Interviewer: How does a small protein grip a surface of greasy aromatic side chains beside an exposed strand edge, where backbone groups need hydrogen-bond partners? That is the problem on this alkylmercury lyase from a Chloroflexota bacterium.

The target sequence is: MNDERAMERVWDARHFVYAFWVEHTHPPTVQDTANGLGIELESVRALYEELGKRHALLLMPGTHSIRMAWPFSGVPTGYRVRVGTQNYYANCAWDSFGIPAALHADAQIDAFCSNTQEPLHFTVRQGKISGDSAVIYFRIPFANWYDDLVFT

The starting 68-residue minibinder is: RDELTERFDLLLELSRRFVRRIAERHGLDADTEPVPVTLDEAAEFFRHLASSDTPPETAAAVLDYIDQ

Predicted complex (target, then binder):
Amino acid sequence: MNDERAMERVWDARHFVYAFWVEHTHPPTVQDTANGLGIELESVRALYEELGKRHALLLMPGTHSIRMAWPFSGVPTGYRVRVGTQNYYANCAWDSFGIPAALHADAQIDAFCSNTQEPLHFTVRQGKISGDSAVIYFRIPFANWYDDLVFT
Amino acid sequence: RDELTERFDLLLELSRRFVRRIAERHGLDADTEPVPVTLDEAAEFFRHLASSDTPPETAAAVLDYIDQ
Repeated sequence: MNDERAMERVWDARHFVYAFWVEHTHPPTVQDTANGLGIELESVRALYEELGKRHALLLMPGTHSIRMAWPFSGVPTGYRVRVGTQNYYANCAWDSFGIPAALHADAQIDAFCSNTQEPLHFTVRQGKISGDSAVIYFRIPFANWYDDLVFT
Repeated sequence: RDELTERFDLLLELSRRFVRRIAERHGLDADTEPVPVTLDEAAEFFRHLASSDTPPETAAAVLDYIDQ
């Protein structure tokens, strides 16, 4: 009973973080989430810490500021994804493609080649990616991330 | 569980499976090395992901592609 309710609150907080990010293009602060869920700041801090332990998000070290919740970056990067008037930061080229895929939306993507620092541009239209020819070097973030959030 | 977080969770899990499959084709260890993926391979993966409105249908389409 208590474990199920505790997990439910963790899921609710995670959902709020993603919904807020989609709508506002940046992560919610602790205050934003407290306001959104109608709970106290310290409860939100505890939920953010639990999400971090479960690798559902990454906090800036020593803080409760969200650095990342895949595929979004909480800090500016060289990977920008434009969906309509919304501009998101992603963590790499792969994550950049993930945002329009998850949103079922068209996008313009500005990226760069990490080896040459050459700017790259991609377009997503009706699920089709086109743009500069590239090889994408993908490193799986948080190797155990999905195990803690089992999708069944 | 709402559809938004389900889409992101599914996307991440399928991305992990896809990258591991590509790594196997190259003889690489996906847990220790960056895995090279061509734009064409990525485009096919994301096209299959975008082709379904629900997580179970999306999972089936993407897994069929990955297993080719």

Designer: The binder lays its first helix across the aromatic surface, pairs a short strand with the target's strand, and brings its second helix against the target's Trp94 and Phe97. All the structures and binding effects here are computed predictions, not measurements.

Interviewer: What does Thr5Val + Pro36Ala do to the starting design?

Designer: It scores below the start. In the first helix, Val5 keeps threonine's contact with the target's His15 and adds Tyr18. In the strand, Ala36 still meets the target's Tyr137. Losing proline's rigid ring may loosen this region, since the binder's Pro34 leaves the target's Arg139, but either swap could be responsible. The start remains the current lead.

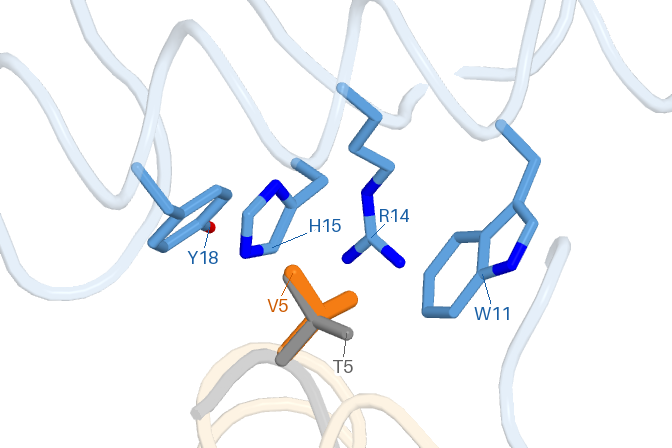
Thr5Val beside the target's Trp11, Arg14, His15 and Tyr18, with the old side chain gray, the new one orange and target residues blue. Each close-up shows one of several predicted models, with close polar atoms joined by dashes; the text counts only contacts that most of the models share.

Interviewer: And Glu6Met + Ala43Leu?

Designer: A large predicted loss, so neither is kept. Position 6 has no lasting contact either way. In the second helix, Leu43 rests against the target's Ile129, which alanine only grazed, while the binder's Pro34 loses the target's Tyr137. The extra bulk might shift the binder, though the contacts hardly explain so large a drop.

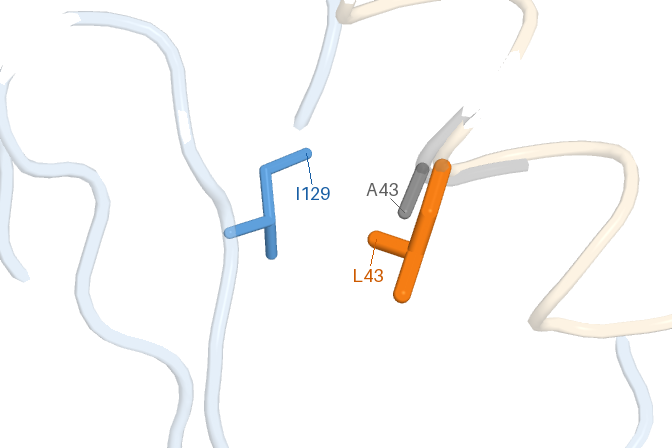
Ala43Leu beside the target's Ile129.

Interviewer: How does Phe8Trp + Phe18Arg fare?

Designer: The modelled interface deteriorates, and both phenylalanines stay. The binder's Phe8 sits among the target's Tyr18, Val22, Pro71, Phe72 and Ala102; the larger tryptophan loses Val22. Further along the first helix, Arg18 only brushes the target's Trp94, where phenylalanine packed. A poorer pocket fit and a charge replacing a nonpolar ring are both plausible costs.

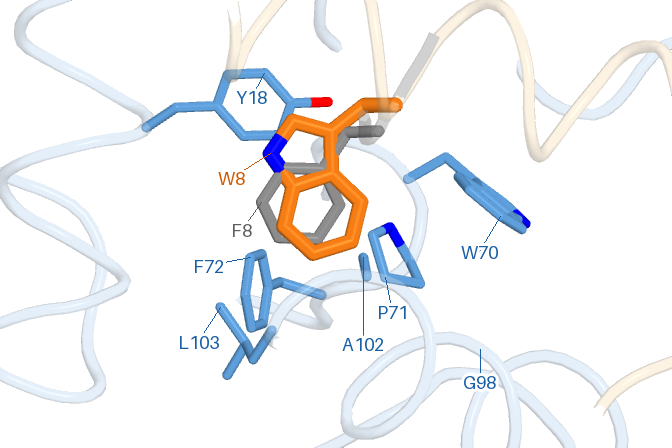
Phe8Trp among the target's Tyr18, Pro71, Phe72 and Ala102.

Interviewer: What about Arg1Leu + Phe46Met?

Designer: This mutant scores below the current lead and is dropped. At the binder's tip, Leu1 gives up arginine's contact with the target's Trp11. In the second helix, Met46 retains the target's Phe97, Ala101 and Ile129 but loses Trp94 and Gly98. A flexible chain probably fills that space less well than a flat ring.

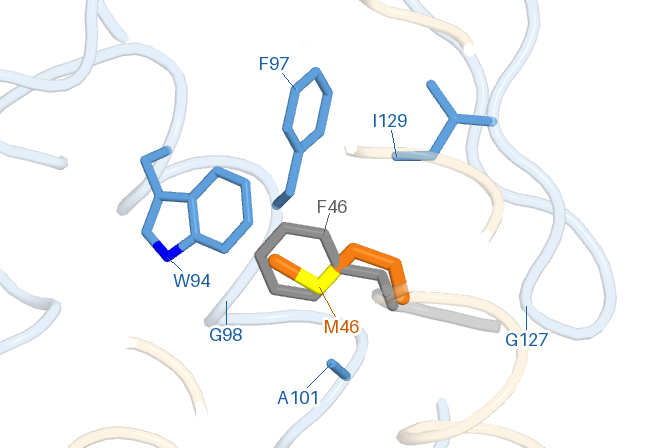
Phe46Met with the target's Trp94, Phe97, Gly98, Ala101 and Ile129.

Interviewer: Take Arg1Ser + Leu12Ala.

Designer: That brings a predicted gain and becomes the current lead. Ser1 also leaves the target's Trp11, so that contact looks dispensable. In the first helix, Ala12 keeps the target's Trp70 and Tyr146 while releasing Trp145, and the binder's Ala43 settles against the target's Ile129. Small, helix-friendly alanine may seat the helix more comfortably, though the swaps aren't separated. The binder's Arg16 and Arg20 lose the target's Ile140, as they do in several weaker-scoring mutants, so that change tells us little.

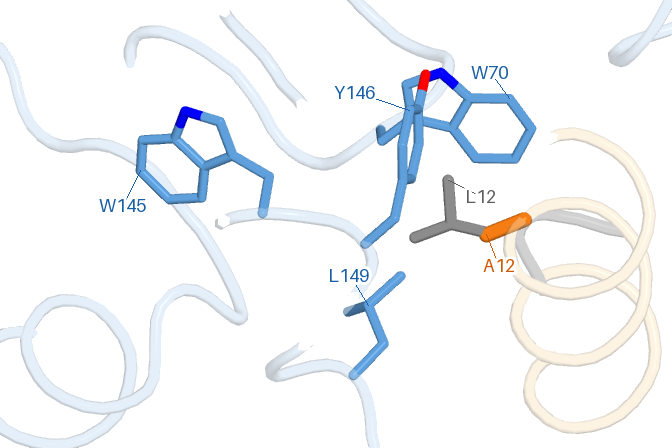
Leu12Ala beside the target's Trp70, Trp145 and Tyr146.

Interviewer: With that in place, what does Phe46Leu + Ser51Ala give?

Designer: A predicted loss, leaving the lead unchanged. Leu46 still meets the target's Trp94 and Phe97 but no longer reaches Gly98 or Ile129. Position 51, also in the second helix, makes no lasting contact, so the missing ring is the likelier cause.

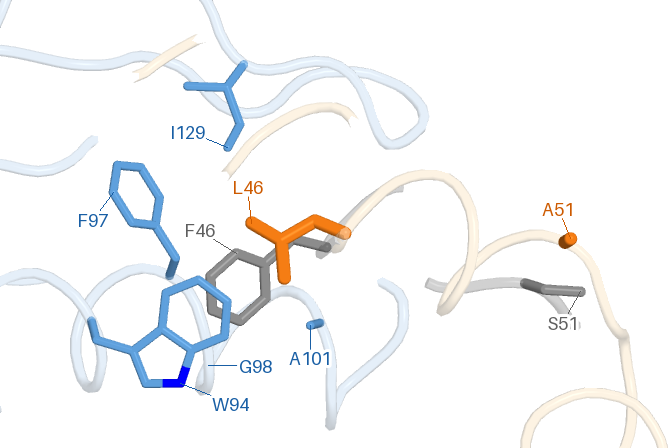
Phe46Leu + Ser51Ala, with the target's Trp94, Phe97, Gly98 and Ile129.

Interviewer: And Glu33Arg + Val37Asp + Leu49Ile?

Designer: It scores far below the current lead and is discarded. No reliable bound arrangement emerges, so only the old contacts can guide us. The binder's loop residue Glu33 grazed the target's Phe138 and Ile140, and Leu49 lay against Ala101. Val37 covered the target's Trp94 while hydrogen-bonding backbone to backbone with Ile136. I suspect aspartate most: its charge is costly to bury, and it is a poor strand former.

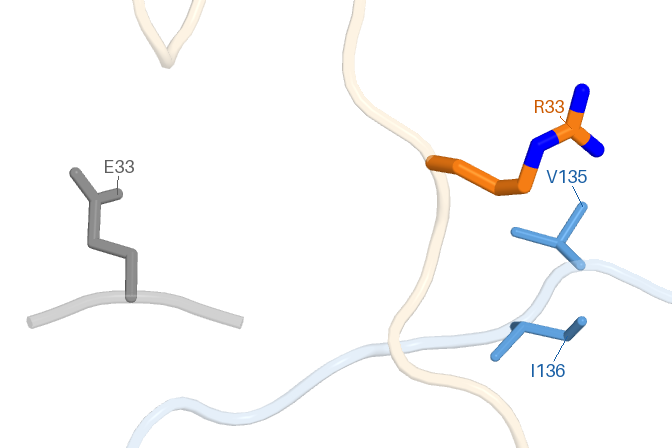
Glu33Arg laid onto the earlier design's pose, with the target's Val135 and Ile136.

Interviewer: What happens with Leu11Phe + Phe46Tyr?

Designer: It scores about level, and the lead stands. In the first helix, Phe11 adds the target's Trp94, Phe97 and Ala101 to leucine's Trp70 and Gly98. Tyr46 hydrogen-bonds to the target's Ala101 backbone and reaches Val124 and Gly127, but leaves Trp94 and Gly98. The binder's Leu39 also loses the target's Phe97. The rings seem to redistribute the packing without improving it overall.

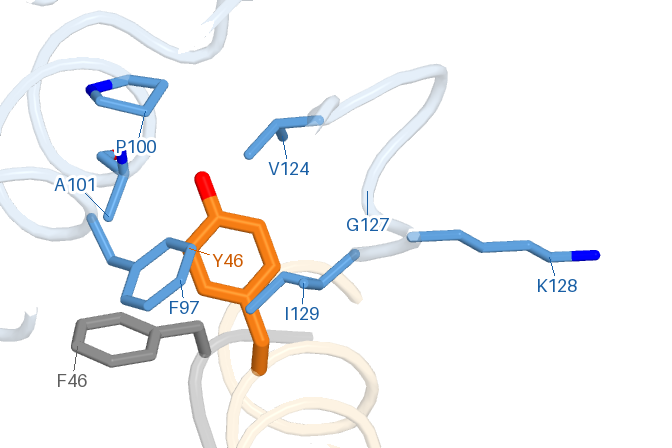
Phe46Tyr among the target's Phe97, Ala101, Val124, Gly127 and Ile129.

Interviewer: How about Phe8His + Glu33Ile?

Designer: The modelled interface deteriorates sharply, with no trustworthy placement of the binder, so neither swap survives. Histidine is smaller and more polar than phenylalanine, and probably ill suited to the pocket around the target's Val22, Pro71 and Phe72. Still, both mutants that replace the binder's Glu33 lose a dependable pose, so I can't exclude a role for that glutamate.

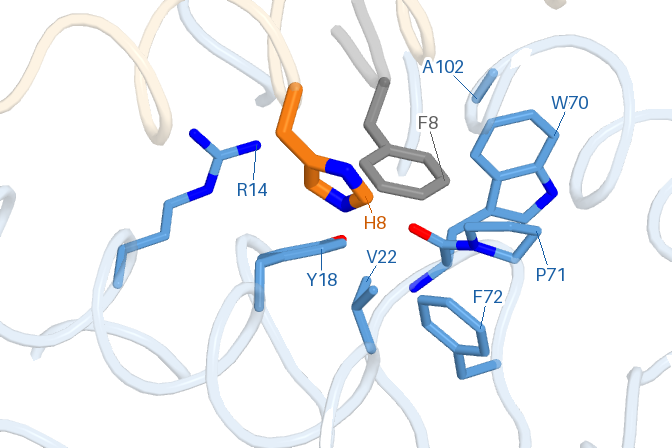
Phe8His laid onto the earlier design's pose, among the target's Tyr18, Val22, Pro71 and Phe72.

Interviewer: What comes of Val37Ile + Leu39Ile + Arg47Ala?

Designer: The mutant scores above the current lead and replaces it. Ile37 preserves the contact with the target's Trp94 and the backbone bond to Ile136. At the start of the second helix, Ile39 keeps the target's Phe97, Phe122 and the backbone bond to Ala134, and now also packs against Ala134 and Ile136. Position 47 merely skims the target's Gly127 either way. Snugger packing along the strand is a reasonable explanation, though the credit can't be divided.

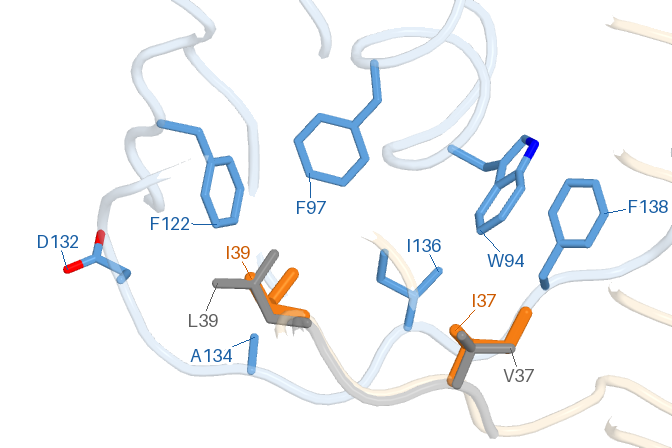
Leu39Ile and Val37Ile with the target's Trp94, Phe97, Phe122, Ala134 and Ile136.

Interviewer: And Ser15Thr + Ala61Ile?

Designer: The modelled interface improves, and both carry forward. In the first helix, Thr15 keeps serine's hydrogen bond and packing with the target's Trp94, and newly touches Trp70, Phe138 and Trp145. Its extra methyl group plausibly fills an aromatic hollow without sacrificing the hydroxyl. Ile61, in the third helix, has no lasting target contact, although it could act through the fold.

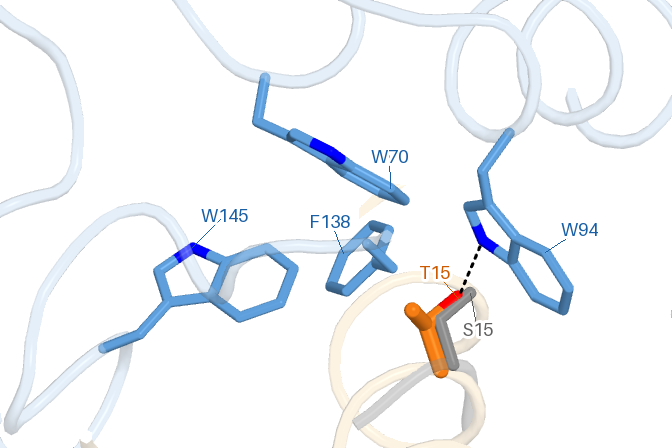
Ser15Thr among the target's Trp70, Trp94, Phe138 and Trp145.

Interviewer: Where does Glu6Arg + Arg16Val + Leu49Val land?

Designer: About level with the current lead, which stays. Arg6 has no regular partner, Val16 touches the target's Trp145 as arginine did, and Val49, like leucine, only skims Ala101. These positions appear tolerant, unless opposing effects cancel.

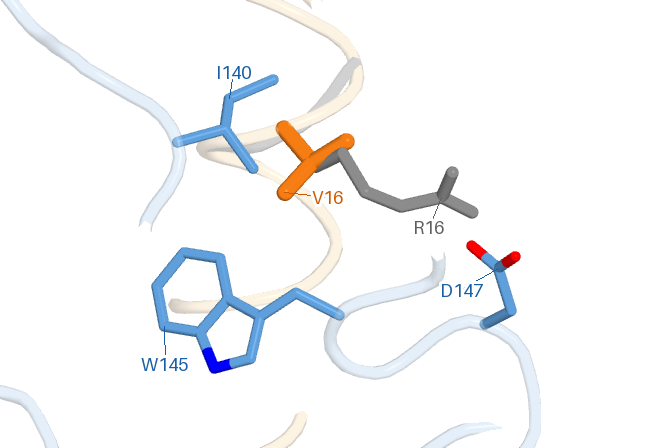
Arg16Val near the target's Ile140, Trp145 and Asp147.

Interviewer: What about Ile39Leu + Phe46Leu?

Designer: The predicted loss is large, and both are rejected. Leu39 gains the target's Ile129 and keeps its backbone bond, but stops packing on Ser133, Ala134 and Ile136. Leu46 retains only the target's Phe97, which the binder's Ala42 loses. The earlier Phe46Leu mutant fell less steeply, suggesting that isoleucine at 39 matters too, although the backgrounds differ.

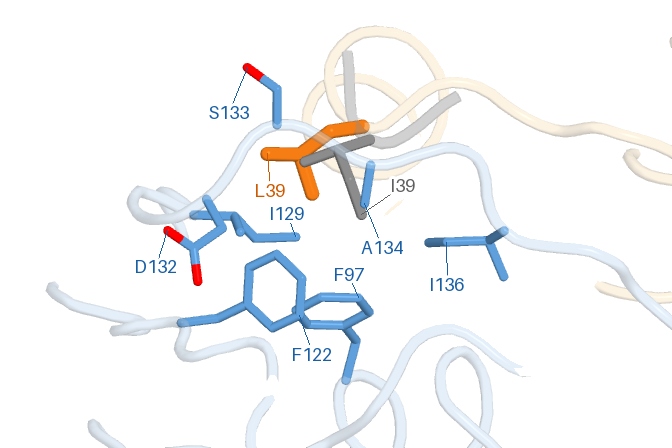
Ile39Leu with the target's Phe97, Phe122, Ile129, Ala134 and Ile136.

Interviewer: And Asp29Asn + Pro34Glu + Ala43Gly?

Designer: The modelled interface holds steady, so the lead is unchanged. In the loop, position 29 stays clear of the target, and Glu34 touches the target's Tyr137 and Arg139 as proline did. Gly43, like alanine, only grazes Ile129. The binder's Asp9 and Arg16 form new hydrogen bonds with the target's Tyr146, without a net predicted benefit.

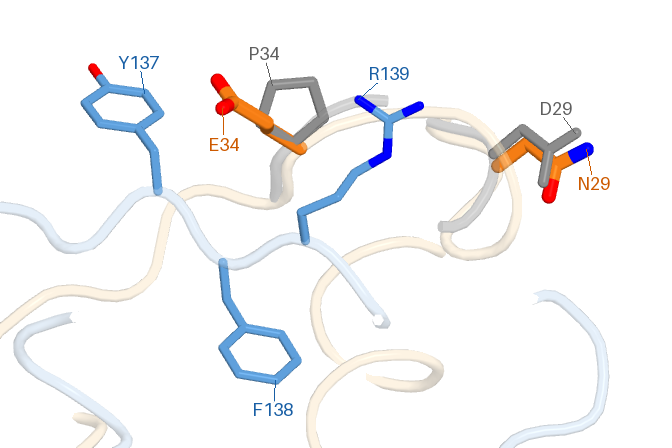
Pro34Glu + Asp29Asn, with the target's Tyr137, Phe138 and Arg139.

Interviewer: What does Asp31Leu + Val35Ala + Ile37His do?

Designer: It falls far below the current lead, yields no credible bound pose and is dropped. The binder's loop residue Asp31 only brushed the target's Ile140 and Ala143, whereas Val35 and Ile37 paired with the backbone of the target's Phe138 and Ile136. Alanine and histidine could still make those bonds, but beta-branched residues favor the strand shape more. Histidine also brings polarity toward the target's Trp94, echoing the Val37Asp mutant, though neither swap appears alone.

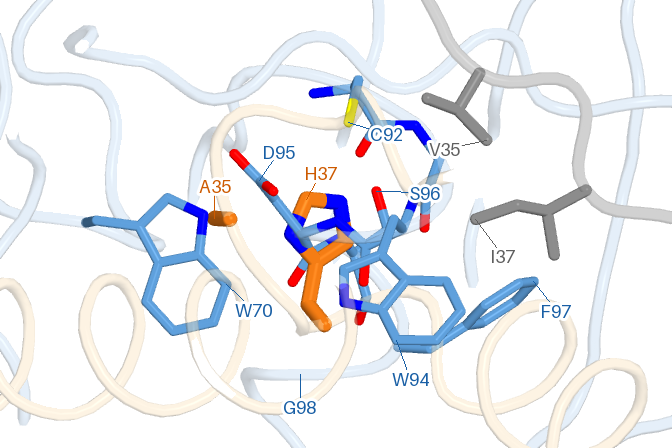
Ile37His + Val35Ala laid onto the earlier design's pose, with the target's Trp70, Trp94 and Phe97.

Interviewer: And Asp9Ser + Leu11Ile?

Designer: There is no clear predicted change, and the lead stays. Ser9 replaces a salt bridge to the target's Arg14 with a hydrogen bond. Ile11 keeps the target's Trp70 and trades Gly98 for Ala101 and Ala102. Both first-helix positions seem to accept such alternatives.

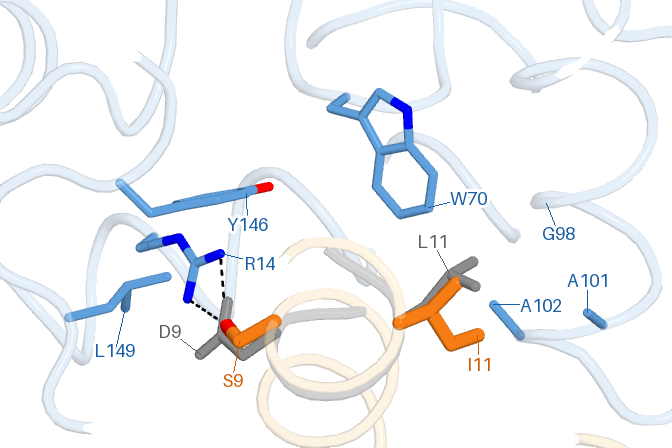
Leu11Ile + Asp9Ser with the target's Arg14, Trp70, Gly98, Ala101 and Ala102.

Interviewer: Which design is best overall?

Designer: The one carrying Arg1Ser + Leu12Ala + Ser15Thr + Val37Ile + Leu39Ile + Arg47Ala + Ala61Ile. It scores far above the start, and its interface is predicted with confidence.

Its sequence is: SDELTERFDLLAELTRRFVRRIAERHGLDADTEPVPITIDEAAEFFAHLASSDTPPETAAIVLDYIDQ

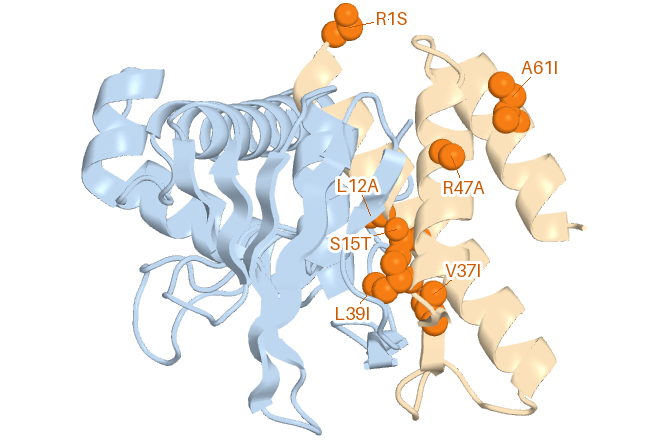
The whole final complex, with the target pale blue, the binder pale orange and side chains that differ from the start as orange spheres.

Interviewer: So what does this target want from a binder?

Designer: The predictions favor closely fitted nonpolar side chains around a paired strand. In the binder's first helix, that means phenylalanine at 8 in the pocket by the target's Pro71 and Phe72, a small residue at 12, and threonine at 15, whose hydroxyl bonds to the target's Trp94. The binder's Phe18 covers that same tryptophan. They favor beta-branched hydrophobic residues at binder positions 35, 37 and 39, where the backbone pairs with the target, and an aromatic ring at 46 against the target's Phe97. Binder positions 9, 11, 16 and 34 look more forgiving.

Since the swaps come in groups, the warnings are inferences: avoid polar or charged side chains at 8, 18 and 37, tryptophan at 8, bulk at 43, and leucine or methionine at 46, and treat the binder's Glu33 and Pro36 with caution. Extra contacts alone do not guarantee a predicted gain.